# Reading mutations in a minibinder for LSm3

The target is U6 snRNA-associated Sm-like protein LSm3 from Jimgerdemannia flammicorona: MSDVVPAPTTAVPAPAPETNAVEEPLDLVRLSLDERIYVKLRGDRELRGKLHAYDGHLNMVLGDVEETITVVDINEETYEEVIRTVKRNSEMLFVRGDGVILVSPPSRA

The starting binder has 77 residues: GEVVMSAAELERRLRRVEAKAKPSAYAAQVIAALRLQVAVAKKYGKPIVIRDPEFEFGPGDYDLRPPKDFPFREADQ

This is the structural model for those sequences.
């Protein structure tokens, strides 16, 4: 009963509920240098590639990049929306930081 | 859209901007981006793909501004 169970906190702090700094995009980018990352861009574009370099503006250069673009087309006869994806590949792609919505490591599925 | 630039082309562009662009927050951002591009292109010996050009010179050679069709420049901050 006395429980001691500070076990939850055995010297390692519990997750801090209000620590937002660790989740800032630049923190994740810094930790992901030379690793594969996922980048979501404005305009329904997503990138997966190896992070070669970055700066404080979130400008990045990625290598071996796969870009996925989501496109909504309208059927001219029925006016129905058709959603499809387009994939592009680039060996070395520059990414402008002001278009970045989200950066994430591609952790396990 | 896409432009492919070698390290030499990026360096010439960087030199021109550093020497001639009027100081501004946008110019500083362009310079930082060009330095990043040059460094990586040199390190890996490969050209860099740029889907949408980041800037063009305005009416004078020294006035940088976003390209007219830059897809996310409308919220330029």
């Amino acid at each position: 009963m006395s429980d001691v169970v500070p076990a939850p906190t055995t010297a390692v702090p519990a997750p801090a509920p209000e620590t937002n700094a660790v989740e800032e995009p630049l923190d994740l980018v810094r930790l992901s240098l030379d690793e594969r990352i996922y980048v979501k861009l404005r305009g329904d574009r997503e990138l997966r590639g190896k992070l070669h370099a970055y700066d404080g503006h979130l400008n990045m250069v990625l290598g071996d990049v796969e870009e996925t673009i989501t496109v909504v087309d309208i059927n001219e006869e029925t006016y129905e929306e058709v959603i499809r994806t387009v994939k592009r590949n680039s060996e070395m792609l520059f990414v402008r930081g002001d278009g970045v919505i989200l950066v994430s490591p591609p952790s396990r599925a | 859209g896409e432009v492919v630039m070698s390290a030499a082309e990026l360096e010439r562009r960087l030199r021109r901007v550093e020497a001639k662009a009027k100081p501004s927050a946008y110019a500083a951002q362009v310079i930082a981006a060009l330095r990043l591009q040059v460094a990586v292109a040199k390190k890996y010996g490969k050209p860099i793909v740029i889907r949408d050009p980041e800037f063009e010179f305005g009416p004078g050679d020294y006035d940088l501004r976003p390209p007219k069709d830059f897809p996310f420049r409308e919220a330029d901050q």

The target site combines a hydrophobic strand surface (Val61, Met92, Leu93, Phe94) with polar and charged residues, including His57, Arg45, Arg88 and Arg96. The binder lays its second helix across this surface and pairs its second strand with the target's backbone.

All structures and effects here are computed, by comparing predicted interfaces, and none is measured. Mutations are always in the binder, and each design is compared with the working design, the best so far.

## Design 1: Glu2 to Asp, Ala32 to Met, Leu36 to Phe

Problem: Would you expect these mutations to help the binder engage the target?

Solution: No, they should hinder it greatly, and no reliable pose emerges. Glu2 and Ala32 only graze the target, whereas Leu36, on the second helix, nestles against target Ala53, Tyr54, Asn59, Met60 and Val61. A rigid ring may fit poorly there, though its effect is not isolated.

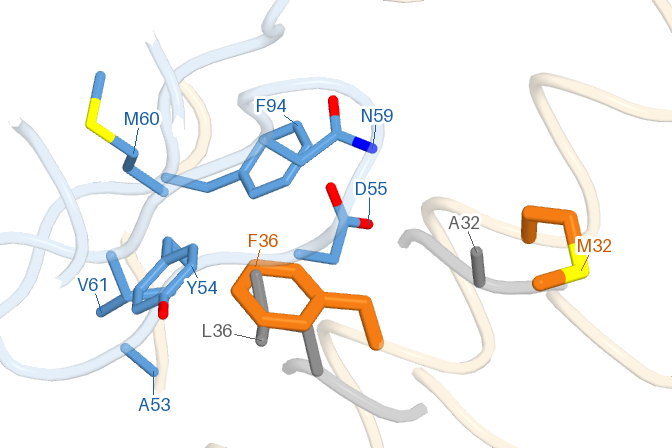
Leu36 to Phe and Ala32 to Met near target Tyr54, Asn59 and Val61, with old side chains gray, new ones orange and target residues blue. The close-ups each come from a single predicted structure, whose polar contacts are dashed; the text counts only contacts that most of the models share.

## Design 2: Leu36 to Trp, Phe72 to Tyr

Problem: Is the interaction likely to be reinforced by this pair?

Solution: No, likely severely undermined, with the binder's placement uncertain. Loop residue Phe72 has no lasting target contact, so suspicion falls on crowding from the bulky Trp36.

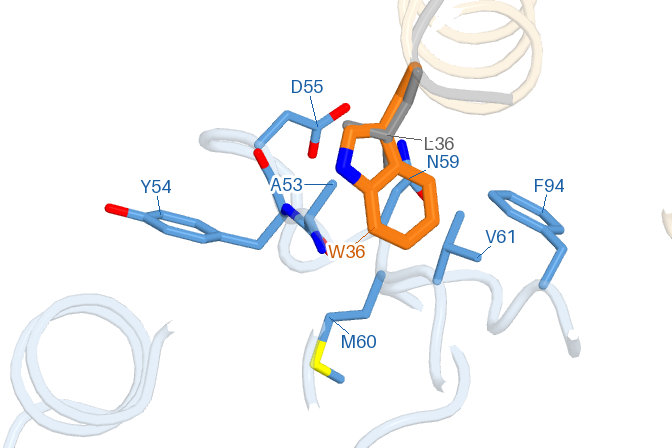
Leu36 to Trp, overlaid on the earlier pose, beside target Tyr54, Met60 and Val61.

## Design 3: Gln29 to Arg, Arg51 to Pro

Problem: For binding, is this variant an upgrade or a downgrade?

Solution: A predicted upgrade. On the second helix, Arg29 keeps glutamine's packing against target His57 and adds a hydrogen bond. In the loop, Pro51 gives up a salt bridge to target Glu67, but escapes like-charged target Arg45 and Arg88 and rests on Leu93. Either mutation could explain the gain, and both enter the working design.

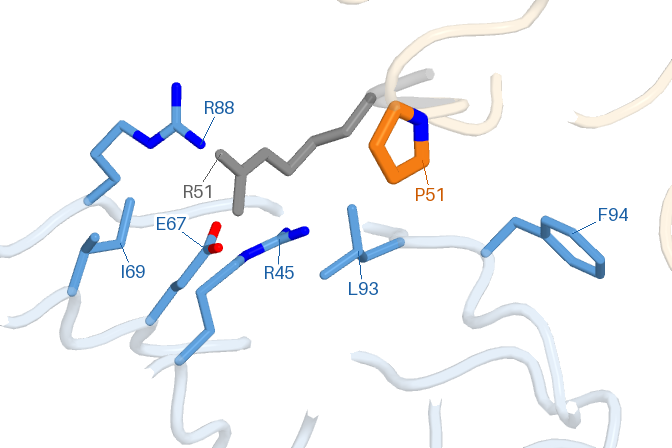
Arg51 to Pro among target Arg45, Glu67, Arg88 and Leu93.

## Design 4: Glu2 to Asp, Gln37 to Lys, Tyr44 to Thr

Problem: What do these mutations do to affinity?

Solution: They are predicted to lower it sharply, leaving no dependable pose. Tyr44 hydrogen-bonds to target His52 and packs against Met92, a reach threonine probably lacks. Shortening Glu2 may also strain its salt bridge to target Arg88, while Lys37 puts charge where glutamine meets target Phe94.

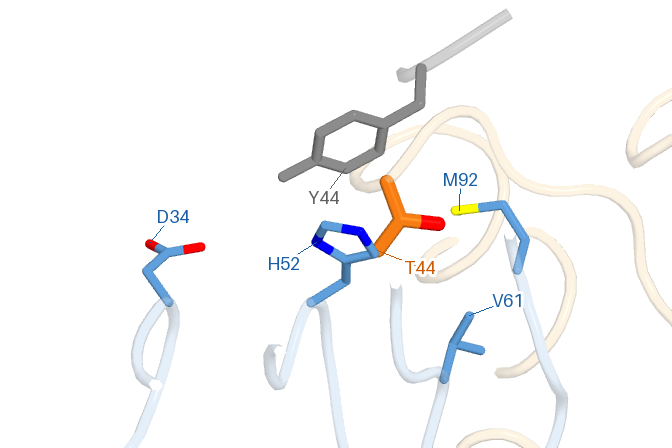
Tyr44 to Thr, overlaid on the earlier pose, near target His52 and Met92.

## Design 5: Arg29 to His, Ala33 to Tyr, Glu56 to Trp

Problem: Would you expect this trio to help engagement?

Solution: No, it should hinder it badly, and the complex cannot be modelled with confidence. Ala33 sits against target Phe94, perhaps with no room for a ring, and His29 may miss arginine's hydrogen bond to target His57. Glu56 has no stable contact to lose.

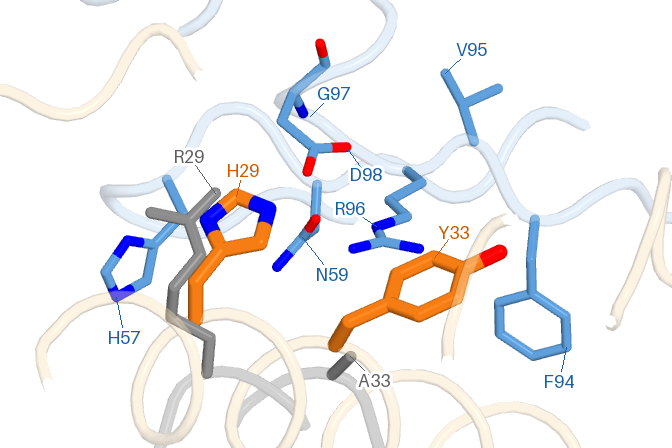
Arg29 to His and Ala33 to Tyr near target His57, Phe94 and Arg96.

## Design 6: Glu2 to Lys, Gln37 to Ala, Pro51 to Leu

Problem: Are these changes likely to reinforce the interaction?

Solution: No, it is likely left about as is. Leu51 keeps the contact with target Leu93 and reaches Arg45, while Ala37 still touches target Phe94. Lys2 pairs with target Glu67 but turns attraction to Arg88 into repulsion. Gains and losses may cancel, and the working design stands.

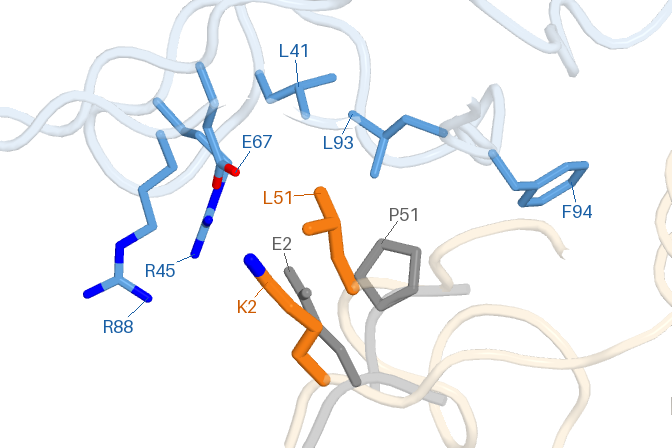
Pro51 to Leu and Glu2 to Lys near target Arg45, Glu67, Arg88 and Leu93.

## Design 7: Glu2 to Lys, Leu36 to Lys, Val40 to Glu

Problem: Is this variant an upgrade or a downgrade?

Solution: A steep predicted downgrade, without a trustworthy pose. Leu36 and Val40 both cover target Val61, and burying charges there would mean stripping away their water. That seems a likelier cause than Lys2, which the previous design accommodates.

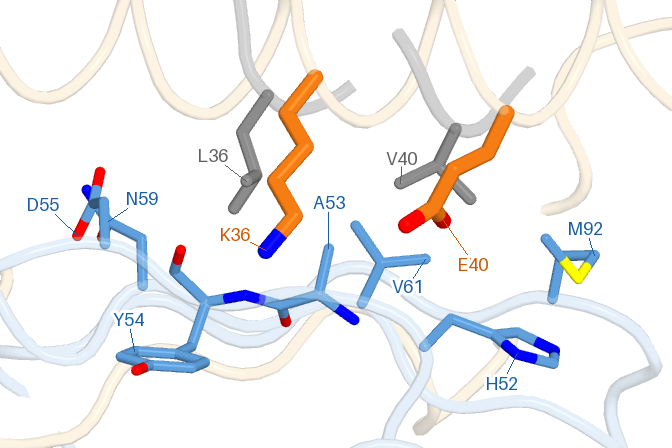
Leu36 to Lys and Val40 to Glu, overlaid on the earlier pose, near target Tyr54 and Val61.

## Design 8: Glu2 to Lys, Gln37 to Ala

Problem: What does this pair do to affinity?

Solution: It lowers predicted affinity. Lys2 faces target Arg88 with no compensating salt bridge, and Ala37 loses hold of target Phe94. Design 6 differs only by having Leu51, so leucine appears better than proline in this background.

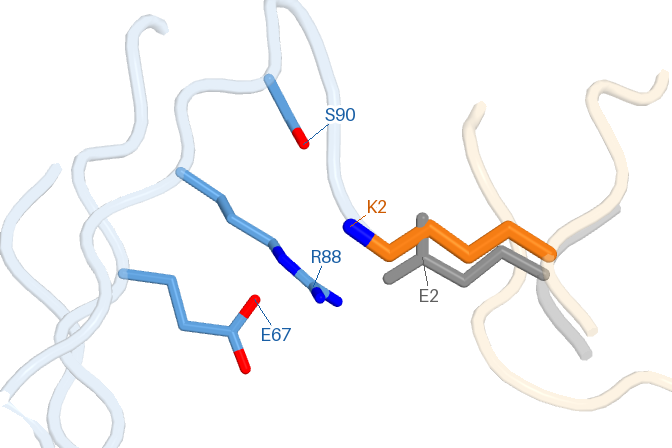
Glu2 to Lys near target Glu67, Arg88 and Ser90.

## Design 9: Val49 to Ala, Glu56 to Gly, Pro67 to Val

Problem: Would you expect these substitutions to help engagement?

Solution: No, they should hinder it. Ala49 retains the backbone hydrogen bonds to target Met92 and Phe94 and still touches Leu93, but the pose shifts, and binder Phe70 leaves target Arg96 and Asp98. Gly56 skims target Arg96, while Val67 loses proline's faint contact with it. Alanine's weaker strand preference or glycine's flexibility may contribute; the contacts do not settle it.

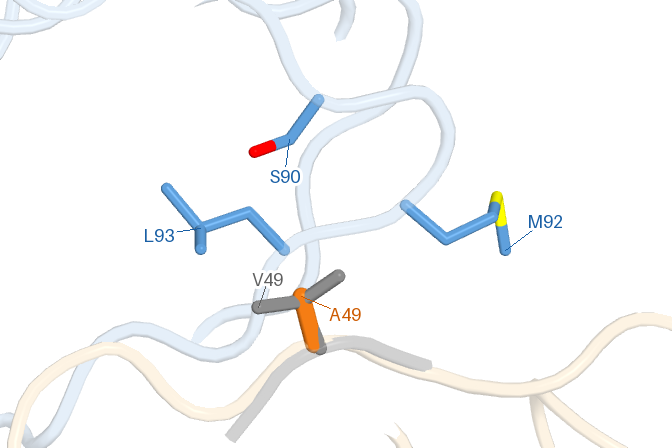
Val49 to Ala beside target Ser90, Met92 and Leu93.

## Design 10: Gln37 to Ala, Pro51 to Leu, Glu56 to Asp

Problem: Is this combination likely to reinforce the interaction?

Solution: Yes, likely reinforced. Ala37 stays on target Phe94, and Leu51 spans target Leu93 and Arg45. In the third helix, Asp56 makes contacts that glutamate does not, packing against target Phe94 and Arg96 and forming a backbone hydrogen bond with the latter. Binder Phe55 also reaches target Arg96 and Gly99. Relative to design 6, the advantage lies in Asp56, keeping Glu2, or both. All three mutations join the working design.

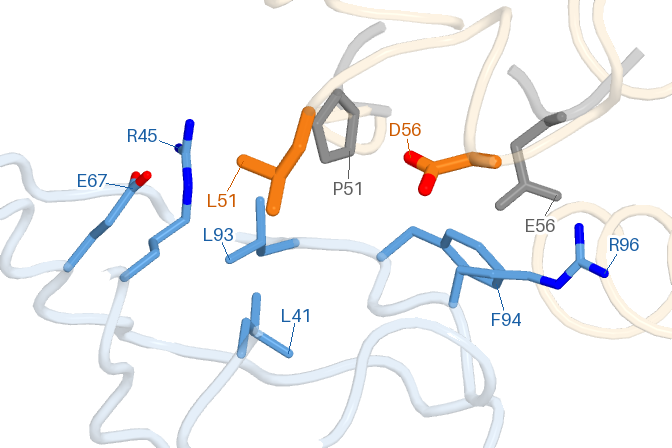
Pro51 to Leu and Glu56 to Asp near target Arg45, Leu93, Phe94 and Arg96.

## Design 11: Glu18 to Arg, Ala33 to Met

Problem: Is this variant an upgrade or a downgrade?

Solution: A large predicted downgrade. Position 18, on the first helix, stays off the interface. Met33 keeps touching target Phe94 and reaches Asn59, but Asp56 loses target Arg96 and Phe55 loses target Gly99. The longer side chain may displace the third helix.

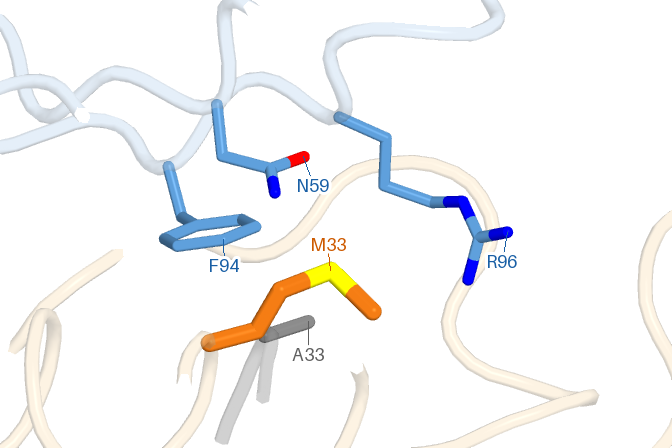
Ala33 to Met near target Asn59, Phe94 and Arg96.

## Design 12: Val3 to Ile, Ala33 to Met, Glu54 to Gly

Problem: What does this trio do to affinity?

Solution: Predicted affinity falls steeply. Ile3 stays clear of the target and Gly54 only brushes it. Met33 adds contacts with target Asn59 and Arg96, yet Phe55 loses target Arg96 and Gly99, and Leu51 leaves target Arg45. New contacts apparently fail to repay those displaced.

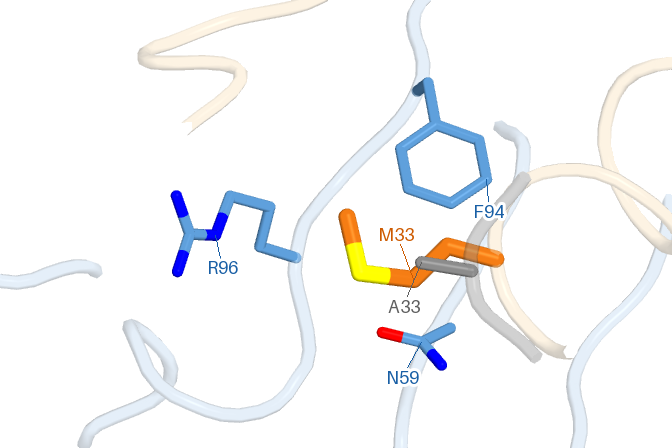
Ala33 to Met beside target Asn59, Phe94 and Arg96.

## Design 13: Val30 to Ile, Pro47 to Ile

Problem: Would you expect these isoleucines to help engagement?

Solution: No, they should hinder it severely, and no convincing pose is found. Val30 only grazes target Arg96, and Pro47 target Met92, so contacts explain little. Proline may help shape the approach to the pairing strand.

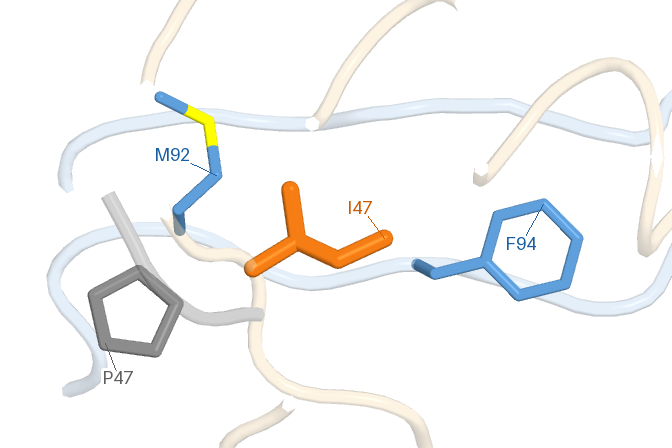
Pro47 to Ile near target Met92 and Phe94.

## Design 14: Glu2 to Lys, Val3 to Ile, Ala33 to Met

Problem: Are these mutations likely to reinforce the interaction?

Solution: No, likely greatly undermined. Lys2 forfeits salt bridges to target Arg45 and Arg88, and Ile3 remains off the interface. Met33 again reaches target Asn59, while Arg29 loses a salt bridge to target Asp98. Charge reversal and crowding could both contribute.

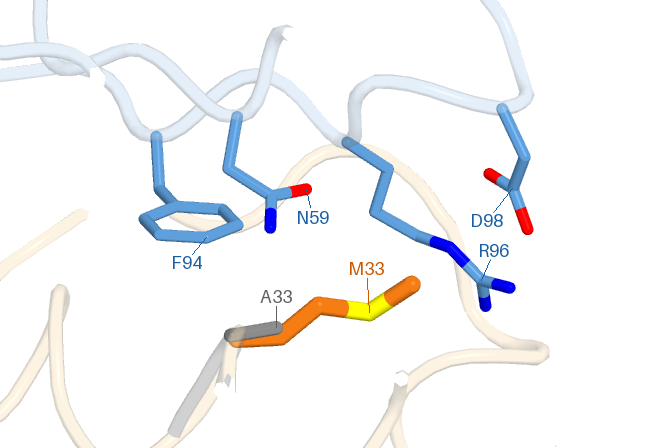
Ala33 to Met, with the old binder overlaid on the new pose, near target Asn59, Phe94 and Asp98.

## Design 15: Arg29 to Phe, Leu36 to Met

Problem: Is this variant an upgrade or a downgrade?

Solution: A major predicted downgrade. Phe29 packs against target His57 and Asn59 but cannot supply arginine's hydrogen bond or its salt bridge to Asp98. Met36 gains target Ala53 and Phe94 while losing Val61. Hydrophobicity alone seems insufficient, though the two effects cannot be separated.

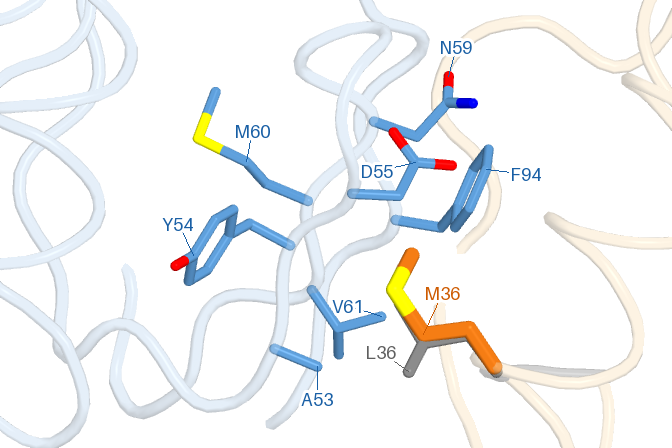
Leu36 to Met, with the old binder overlaid on the new pose, near target Ala53, Val61 and Phe94.

## Design 16: Arg29 to Trp, Lys46 to Asn

Problem: What does this pair do to affinity?

Solution: It is expected to drop sharply, with the pose left unresolved. Both mutations remove a salt-bridging charge: Arg29 pairs with target Asp98, and loop residue Lys46 with target Glu91. Neutral replacements probably cannot make up for these.

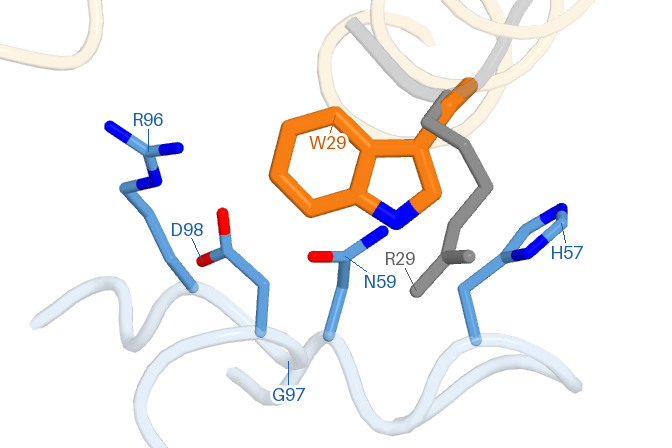
Arg29 to Trp near target His57, Arg96 and Asp98.

## Design 17: Ala33 to Met, Glu54 to Gly, Gly60 to Asp

Problem: Would you expect these mutations to help engagement?

Solution: No, they should hinder it greatly. Gly54 barely meets the target, and Asp60 makes no lasting contact. Met33 extends to target Asn59 and Arg96, while Leu36 loses target Met60 and Asp56 loses target Phe94. Met33 is never tested alone, but every design carrying it fares far worse, suggesting that space here is tight.

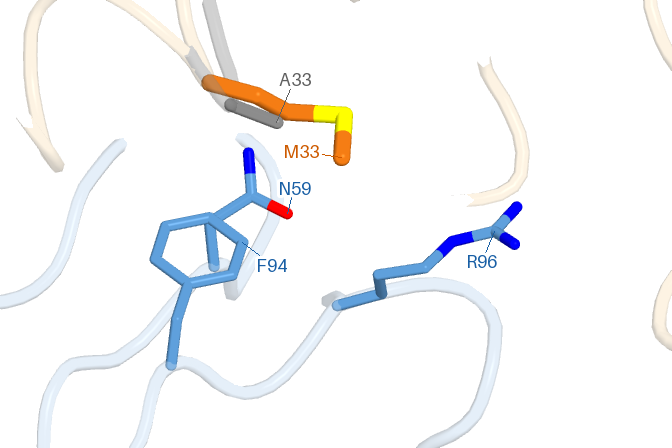
Ala33 to Met among target Asn59, Phe94 and Arg96.

## What this target wants

The best is design 10, carrying Gln29 to Arg, Gln37 to Ala, Arg51 to Leu and Glu56 to Asp. It has a confidently modelled interface and is predicted to bind far better than the starting design.

Its sequence is: GEVVMSAAELERRLRRVEAKAKPSAYAARVIAALRLAVAVAKKYGKPIVILDPEFDFGPGDYDLRPPKDFPFREADQ

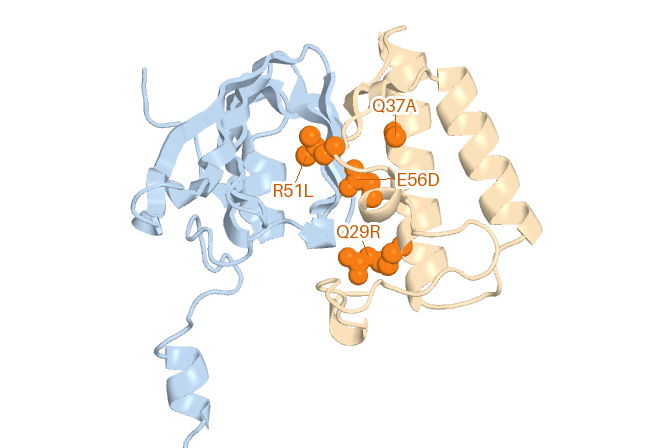
The final complex, with the target pale blue, the binder pale orange and side chains that differ from the start as orange spheres.

The predictions favor a closely fitted hydrophobic center. On the binder's second helix, that means Leu36 and Val40 over target Val61, a small Ala33 against target Phe94, and Tyr44 reaching target His52. Beside them, Ile48 and Val49 lie along target Met92 to Phe94, with Val49 pairing backbone to backbone and Leu51 covering target Leu93.

Around this center they favor complementary side chains: acidic Glu2 by target Arg45 and Arg88, basic Arg29 by target His57 and Asp98, Lys46 by target Glu91, and Phe55 and Asp56 against target Arg96.

Most mutations are tested in groups, so individual causes remain inferences. Still, the predictions argue against bulk at position 33, replacing Leu36, burying charge at 36 or 40, and removing the charges that form the surrounding salt bridges.